# An antibody Fv against an ATP synthase delta/epsilon subunit domain

## The starting interface

The starting design is an antibody Fv that sits across several strands and adjoining loops of its target, an ATP synthase F1 complex delta/epsilon subunit N-terminal domain-containing protein from Alphaproteobacteria. Every structure and effect described here is computationally predicted rather than measured.

Target sequence: MGKTMHTLTVKVLSHDGCQFDGEVASINIPSTGGPLGILPNHTPLMTSLVKGDVVIQKIDGSNKTISINGGVLDIKKDGVMILVS

Starting design: VH: QVQLVQSGAEVKKPGASVKVSCKVSGYDSDYESIHWVRQAPGKGLEWMGGFNPINGAAIYAQKFQGRVTMTEDTSTDTAYMELSSLRSEDTAVYYCATLRLSVHEVGLFRPWGRGTLVTVSS VL: QSALTQPPSASGSPGQSVTISCTGTSSDGVSEGFVSWYQQHPGKAPKLMIYEVSKRASGVPDRFSGSKSGNTASLTVSGLQAEDEADYYCSSLDVLKMIVVFGTGTKVTVL

Numbering is sequential along each chain and follows no antibody convention. In CDR-H3, heavy L101, V103 and V106 cover the strands around target K11, L13 and M81. Heavy I54 rests against target M46, D74 and L83, while heavy D30 and Y31 meet target K76. Light F34, V95 and L96 lie around target L13 and H15, and light E52 forms a salt bridge with target K11. Each design is made from, and compared with, the best so far, called the parent.

## The heavy-chain loops and their light-chain neighbours

The predicted effect of heavy E105Y with light G33S is to reduce binding. Heavy E105 grazes target K11, whereas the tyrosine finds no lasting partner, and light S33 adds only a marginal contact with target H15. Losing a negative charge near the lysine or losing glycine's flexibility could be responsible, but such faint contacts settle neither possibility.

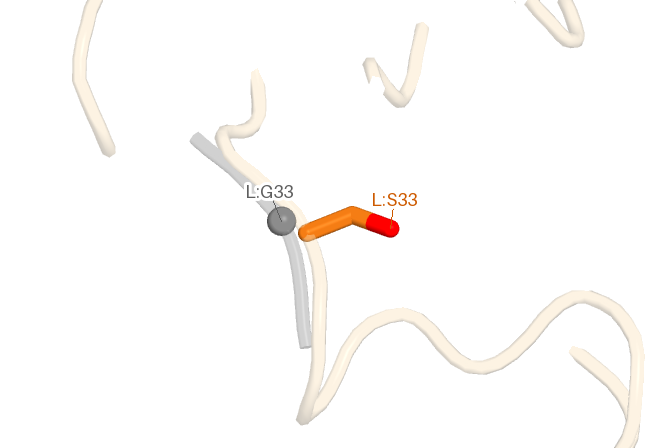
Light G33S, with the old side chain gray and the new one orange; target residues, blue in close-ups, are too distant to be drawn here. In every panel, a dashed line is a polar contact in that particular model; the description keeps to bonds found in a majority of the models.

Heavy I54T with heavy V103I, set against the parent, leaves the predicted advantage with the parent. The threonine retains target M46 but gives up D74 and L83. Heavy I103 keeps the backbone hydrogen bond to target K11 and trades packing against V80 for K11, which heavy V106 ceases to cover. Either reduced hydrophobic contact or crowding within CDR-H3 may be the cost.

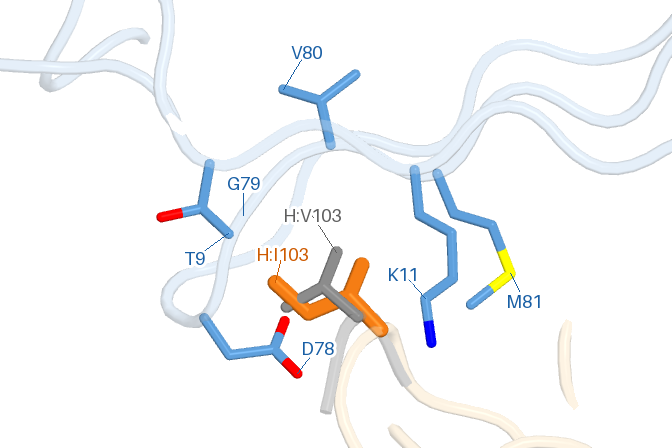
Heavy V103I among target T9, K11, D78, G79, V80 and M81.

Heavy Y31F with light L96F is predicted to leave binding about unchanged. Without its hydroxyl, heavy residue 31 loses a hydrogen bond to target D78, along with its packing against K76 and D78. Light F96 keeps target H15, L83 and V84 and exchanges S85 for S14. Elsewhere, heavy V103 gains packing against target K11 and heavy I54 loses target M46. The gains and losses may cancel, and neither edit is kept.

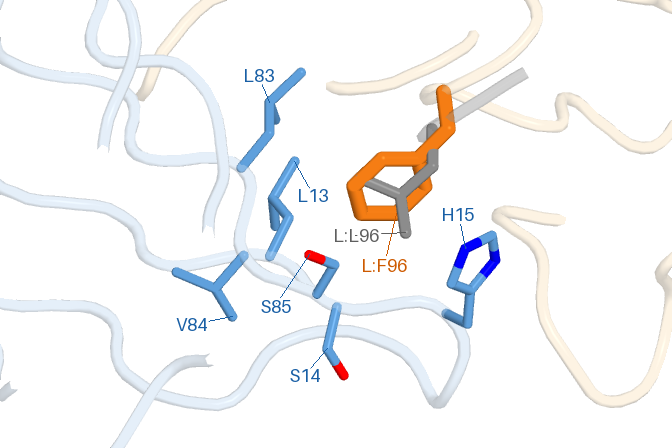
Light L96F beside target L13, S14, H15, L83, V84 and S85.

## CDR-H2 against the target strands

With heavy I54E, predicted binding goes down. Of the isoleucine's packing partners, target M46, D74 and L83, the glutamate retains only M46, and it places a negative charge close to D74. Repulsion and the loss of a hydrophobic surface plausibly act together. Light L96 also loses contact with target V84.

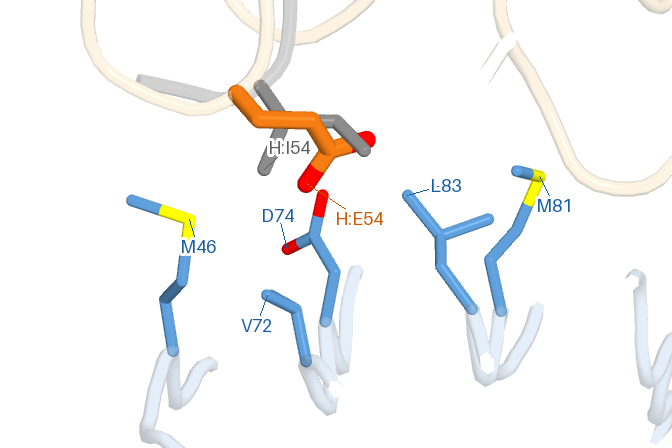
Heavy I54E with target M46, V72, D74, M81 and L83.

What heavy I54V does, in the prediction, is leave binding much as it was. Valine is one carbon smaller and no longer reaches target L83, but it still lies against M46 and D74. A branched hydrophobic side chain therefore seems sufficient even without the third contact. The starting design remains the parent.

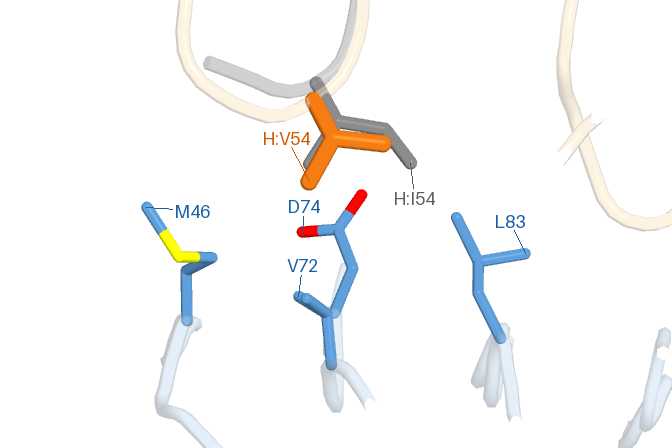
Heavy I54V with target M46, V72, D74 and L83.

## CDR-L3 and the surrounding loops

Between heavy Y31G with light L96F and the parent, predicted binding favors the new design. Glycine gives up the tyrosine's packing against target K76 and D78 and its hydrogen bond to D78. Light F96 again trades target S85 for S14 while keeping H15, L83 and V84.

The earlier design carrying light F96 differs only in having phenylalanine at heavy 31, so glycine is the preferred of the two in this background. Neither holds a steady target contact, and the reason may lie in loop conformation. Both edits are carried forward into the new parent.

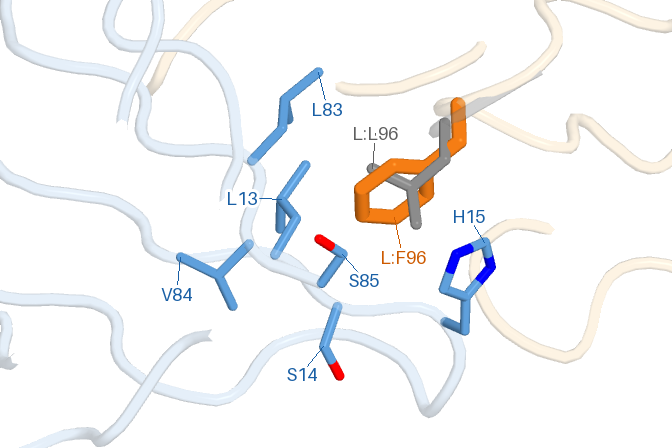
Light L96F, made here alongside heavy Y31G, with target L13, S14, H15, L83, V84 and S85.

Light V95Y is computed to weaken binding. Valine contacts only target L13, whereas tyrosine adds L83 and a hydrogen bond to the backbone of S14. These extra contacts do not explain the result, although a large ring may be difficult to accommodate beside light F96.

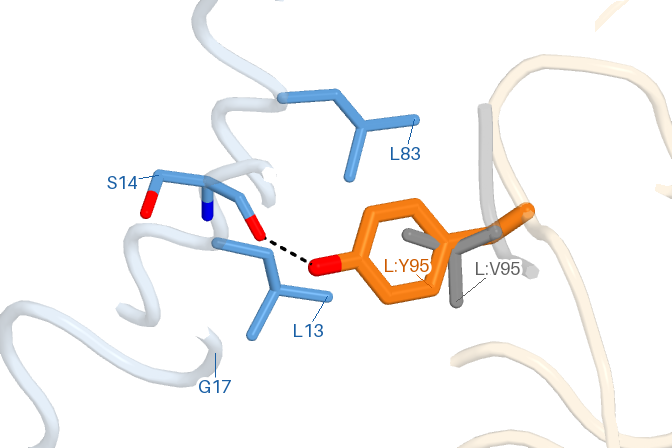
Light V95Y near target L13, S14, G17 and L83.

For heavy I54G with light G33A, predicted binding falls sharply. In this parent the isoleucine lies against target M46 and D74, while glycine only brushes M46. Light residue 33 has no stable target contact in either form. Removal of the hydrophobic side chain is the more visible explanation, but the alanine could also disturb CDR-L1.

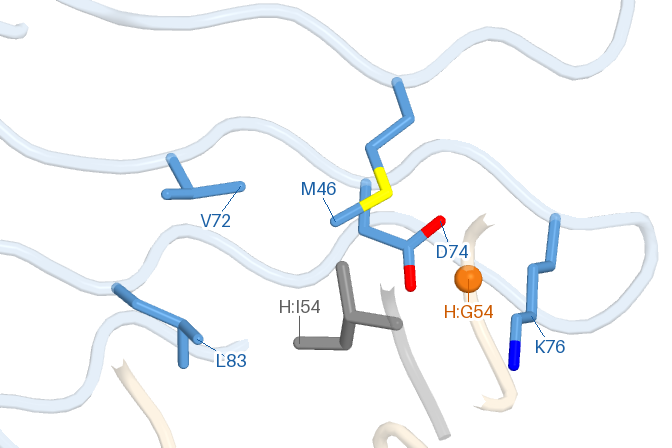
Heavy I54G opposite target M46, V72, D74, K76 and L83.

The expected effect of light F96Y is a reduction in binding. The ring still meets target S14, H15 and L83, and hydrogen bonds to the backbone of L13 and V84 appear as packing against V84 disappears. Burying a hydroxyl strips it of water, and the new bonds may not repay that cost.

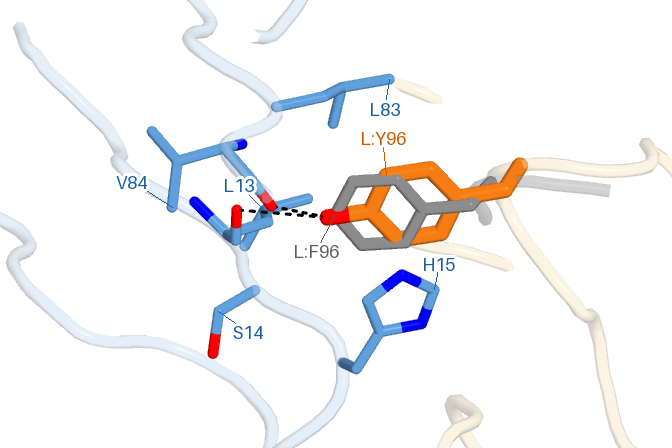
Light F96Y with target L13, S14, H15, L83 and V84.

## CDR-H3 and the central hydrophobic patch

When heavy N55H, heavy S102N and light F34G are weighed together against the parent, the parent has the better predicted binding. Heavy residue 55 skims target M46 before and after, and the faint contacts of heavy 102 shrink from target K11, D78 and M81 to M81 alone. Light G34 loses the phenylalanine's contact with target L13, and heavy H104 leaves target D78. Uncovering the leucine is a plausible penalty, though the three edits cannot be separated.

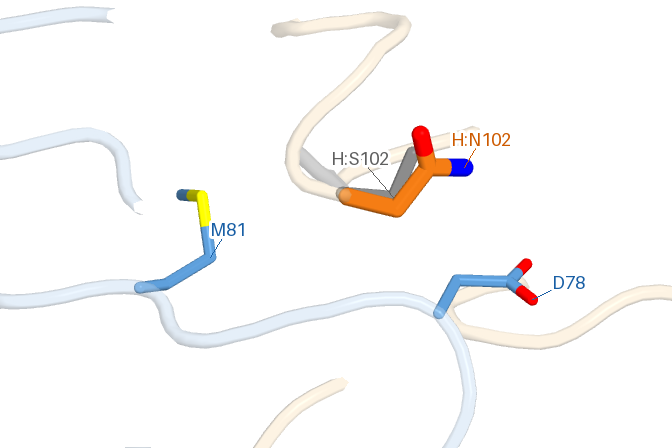
Heavy S102N near target D78 and M81.

Heavy L101F is predicted to strengthen binding. Leucine reaches only target M81, whereas phenylalanine spans L13, M81 and L83. These strand residues offer a hydrophobic surface that a broad, nonpolar ring probably covers more completely. The gain belongs to this single edit, which joins the parent.

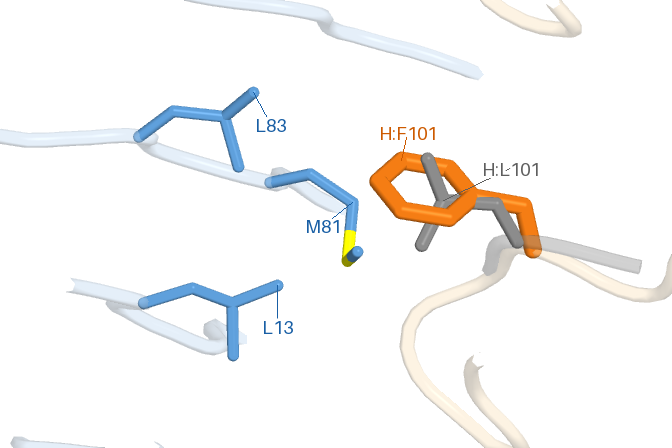
Heavy L101F against target L13, M81 and L83.

With heavy F101D and light F96L, expected binding drops steeply. The parent's two rings together cover target L13, S14, H15, M81, L83 and V84, but the edited Fv cannot be placed reliably on the target, so its contacts are unknown. A carboxylate would be poorly suited to the hydrophobic patch, and the return to leucine at light 96 may add to the loss.

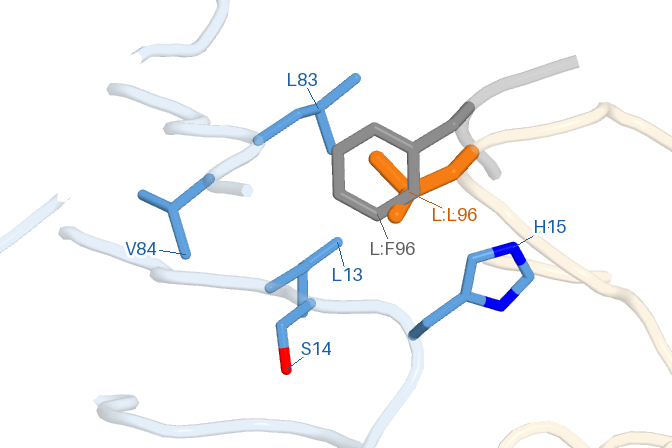
Light F96L with target L13, S14, H15, L83 and V84.

What heavy P53S, heavy S102E and light F96S do together is greatly reduce predicted binding. Heavy 53 loses its backbone hydrogen bond to target K76, and heavy 102, previously a marginal contact, brings a negative charge near target D78. Light S96 keeps only a trace of contact with target H15, abandoning S14, L83 and V84. The Fv also shifts, separating heavy I54 from target M46 and D74 and heavy V103 from target V80. Repulsion and lost packing probably both contribute.

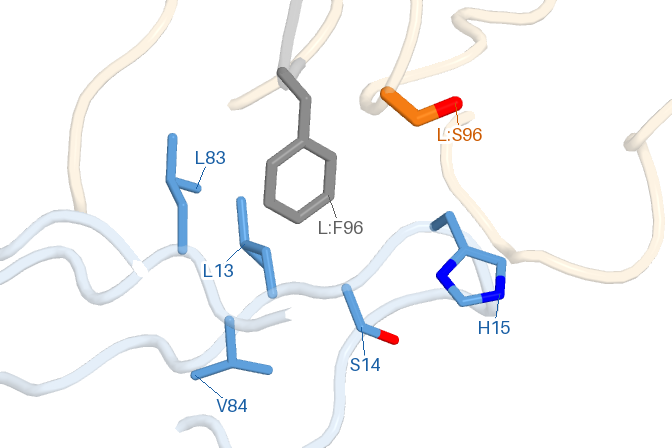
Light F96S with target L13, S14, H15, L83 and V84.

## CDR-L1 and the target's H15 loop

Compared with the parent, the design with light S31Y, E32F and K55M has the predicted advantage. Light S31 only grazes target D16, whereas the tyrosine settles against H15; light 32 largely relinquishes that histidine on becoming phenylalanine. Light M55 has no steady target contact, but its introduction removes a positive charge close to target K11.

Further contacts appear around the edits. Light G33 forms a backbone-to-backbone hydrogen bond with target H15, the framework residue light K68 bonds to the backbone of target D16, and light F96 reaches target S85. A better-seated CDR-L1 and relief of repulsion are both reasonable explanations, and no single edit can be credited. All three are carried forward.

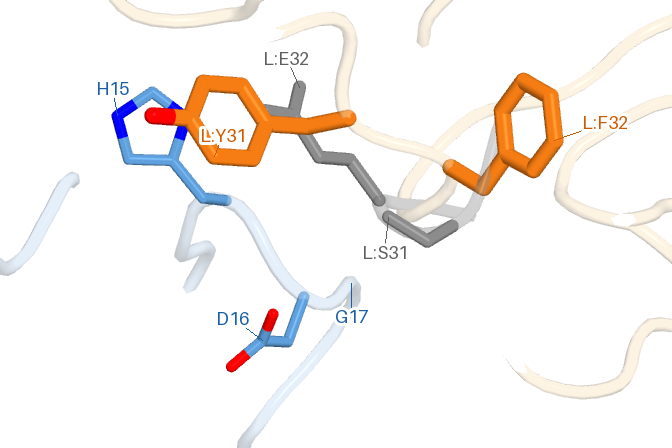
Light E32F and S31Y beside target H15, D16 and G17.

## Contacts around target K76 and K11

Heavy P53H with light F96V is computed to weaken binding severely. Histidine still offers target K76 a hydrogen bond, in place of the one from the proline backbone. Valine, however, holds none of the ring's contacts with target S14, H15, L83, V84 and S85. This agrees with the other designs that shrink light F96, although each includes heavy-chain edits that may share responsibility.

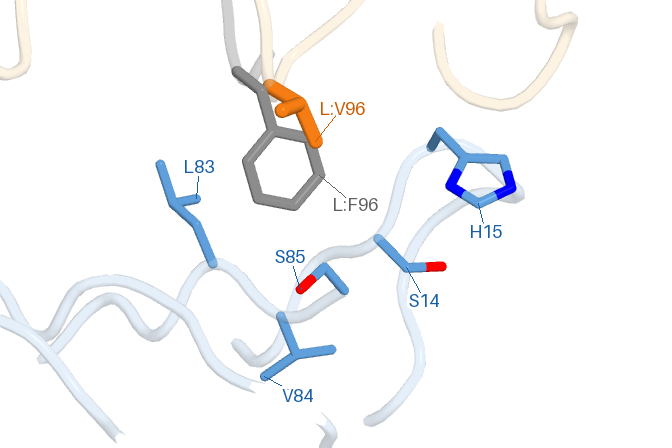
Light F96V with target S14, H15, L83, V84 and S85.

For heavy F101Y, heavy V103I and light F34V, modelled binding goes down by a large margin. Heavy F101 covers target L13 and M81 in this parent, while tyrosine lies against K76 and L83 and hydrogen bonds to D74. Heavy I103 keeps its backbone bond to target K11 and adds packing there, but loses T9 and D78. Light V34 retains target L13 without G17.

Neighbouring contacts rearrange as well. Heavy I54 loses target D74 and L83, heavy V106 exchanges target K11 for M81, heavy H104 gains a backbone bond to target K11, and light E52 meets target L13. The hydroxyl may draw the ring away from its hydrophobic site, but the edits are not tested separately.

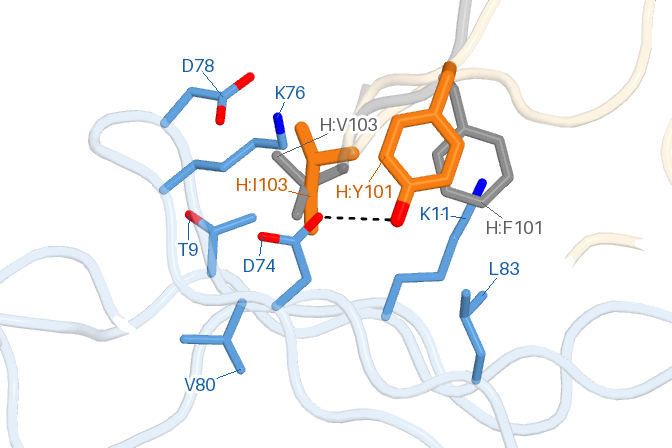
Heavy V103I and F101Y with target T9, K11, D74, K76, D78, V80 and L83.

The predicted consequence of light E52L is a large loss of binding. The salt bridge to target K11 gives way to a glancing contact with L13. Heavy V106 gains target M81, but the hydrogen bonds from light G33 and K68 to the target loop disappear, as does the contact of light F96 with target S14. The charge pair thus appears to help position the light chain as a whole, and the parent is retained.

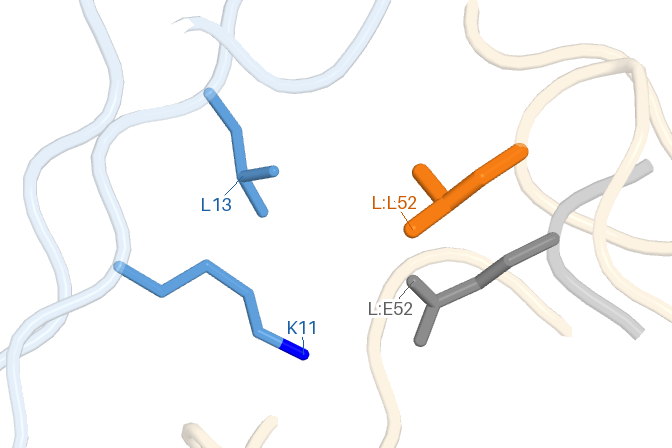
Light E52L near target K11 and L13.

## The complete interface

The best design overall carries heavy Y31G and L101F with light S31Y, E32F, K55M and L96F. It is predicted to bind far better than the starting design, and its interface is modelled with confidence.

Final design: VH: QVQLVQSGAEVKKPGASVKVSCKVSGYDSDGESIHWVRQAPGKGLEWMGGFNPINGAAIYAQKFQGRVTMTEDTSTDTAYMELSSLRSEDTAVYYCATLRFSVHEVGLFRPWGRGTLVTVSS VL: QSALTQPPSASGSPGQSVTISCTGTSSDGVYFGFVSWYQQHPGKAPKLMIYEVSMRASGVPDRFSGSKSGNTASLTVSGLQAEDEADYYCSSLDVFKMIVVFGTGTKVTVL

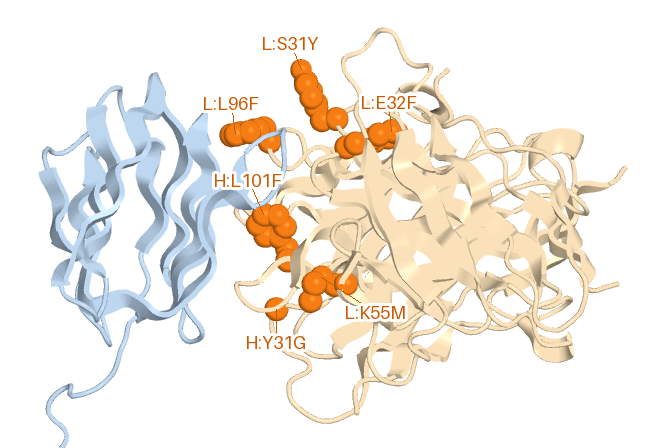
The whole final complex, with the target pale blue, the binder pale orange and the side chains that differ from the start as orange spheres.

The predictions favor nonpolar cover over target L13, M81 and L83, bordered by specific polar contacts. Phenylalanine suits heavy 101, over target L13 and M81, and light 96, between target H15 and the last strand. Heavy 54 calls for a branched hydrophobic residue, isoleucine or valine, and light 52 for a glutamate to pair with target K11. Heavy V103 and light F34 are best retained, although they are altered only alongside other residues. Light Y31, F32 and M55 are favored as a group, and heavy 31 needs no side chain when light F96 is present.

The predictions disfavor acidic side chains near target D74, and possibly near D78 or over the hydrophobic patch. They also argue against small residues at heavy 54 and light 96, and against tyrosine at light 95, light 96 and perhaps heavy 101. At each of those three positions the tyrosine makes new hydrogen bonds, yet the design carrying it is predicted to bind less well.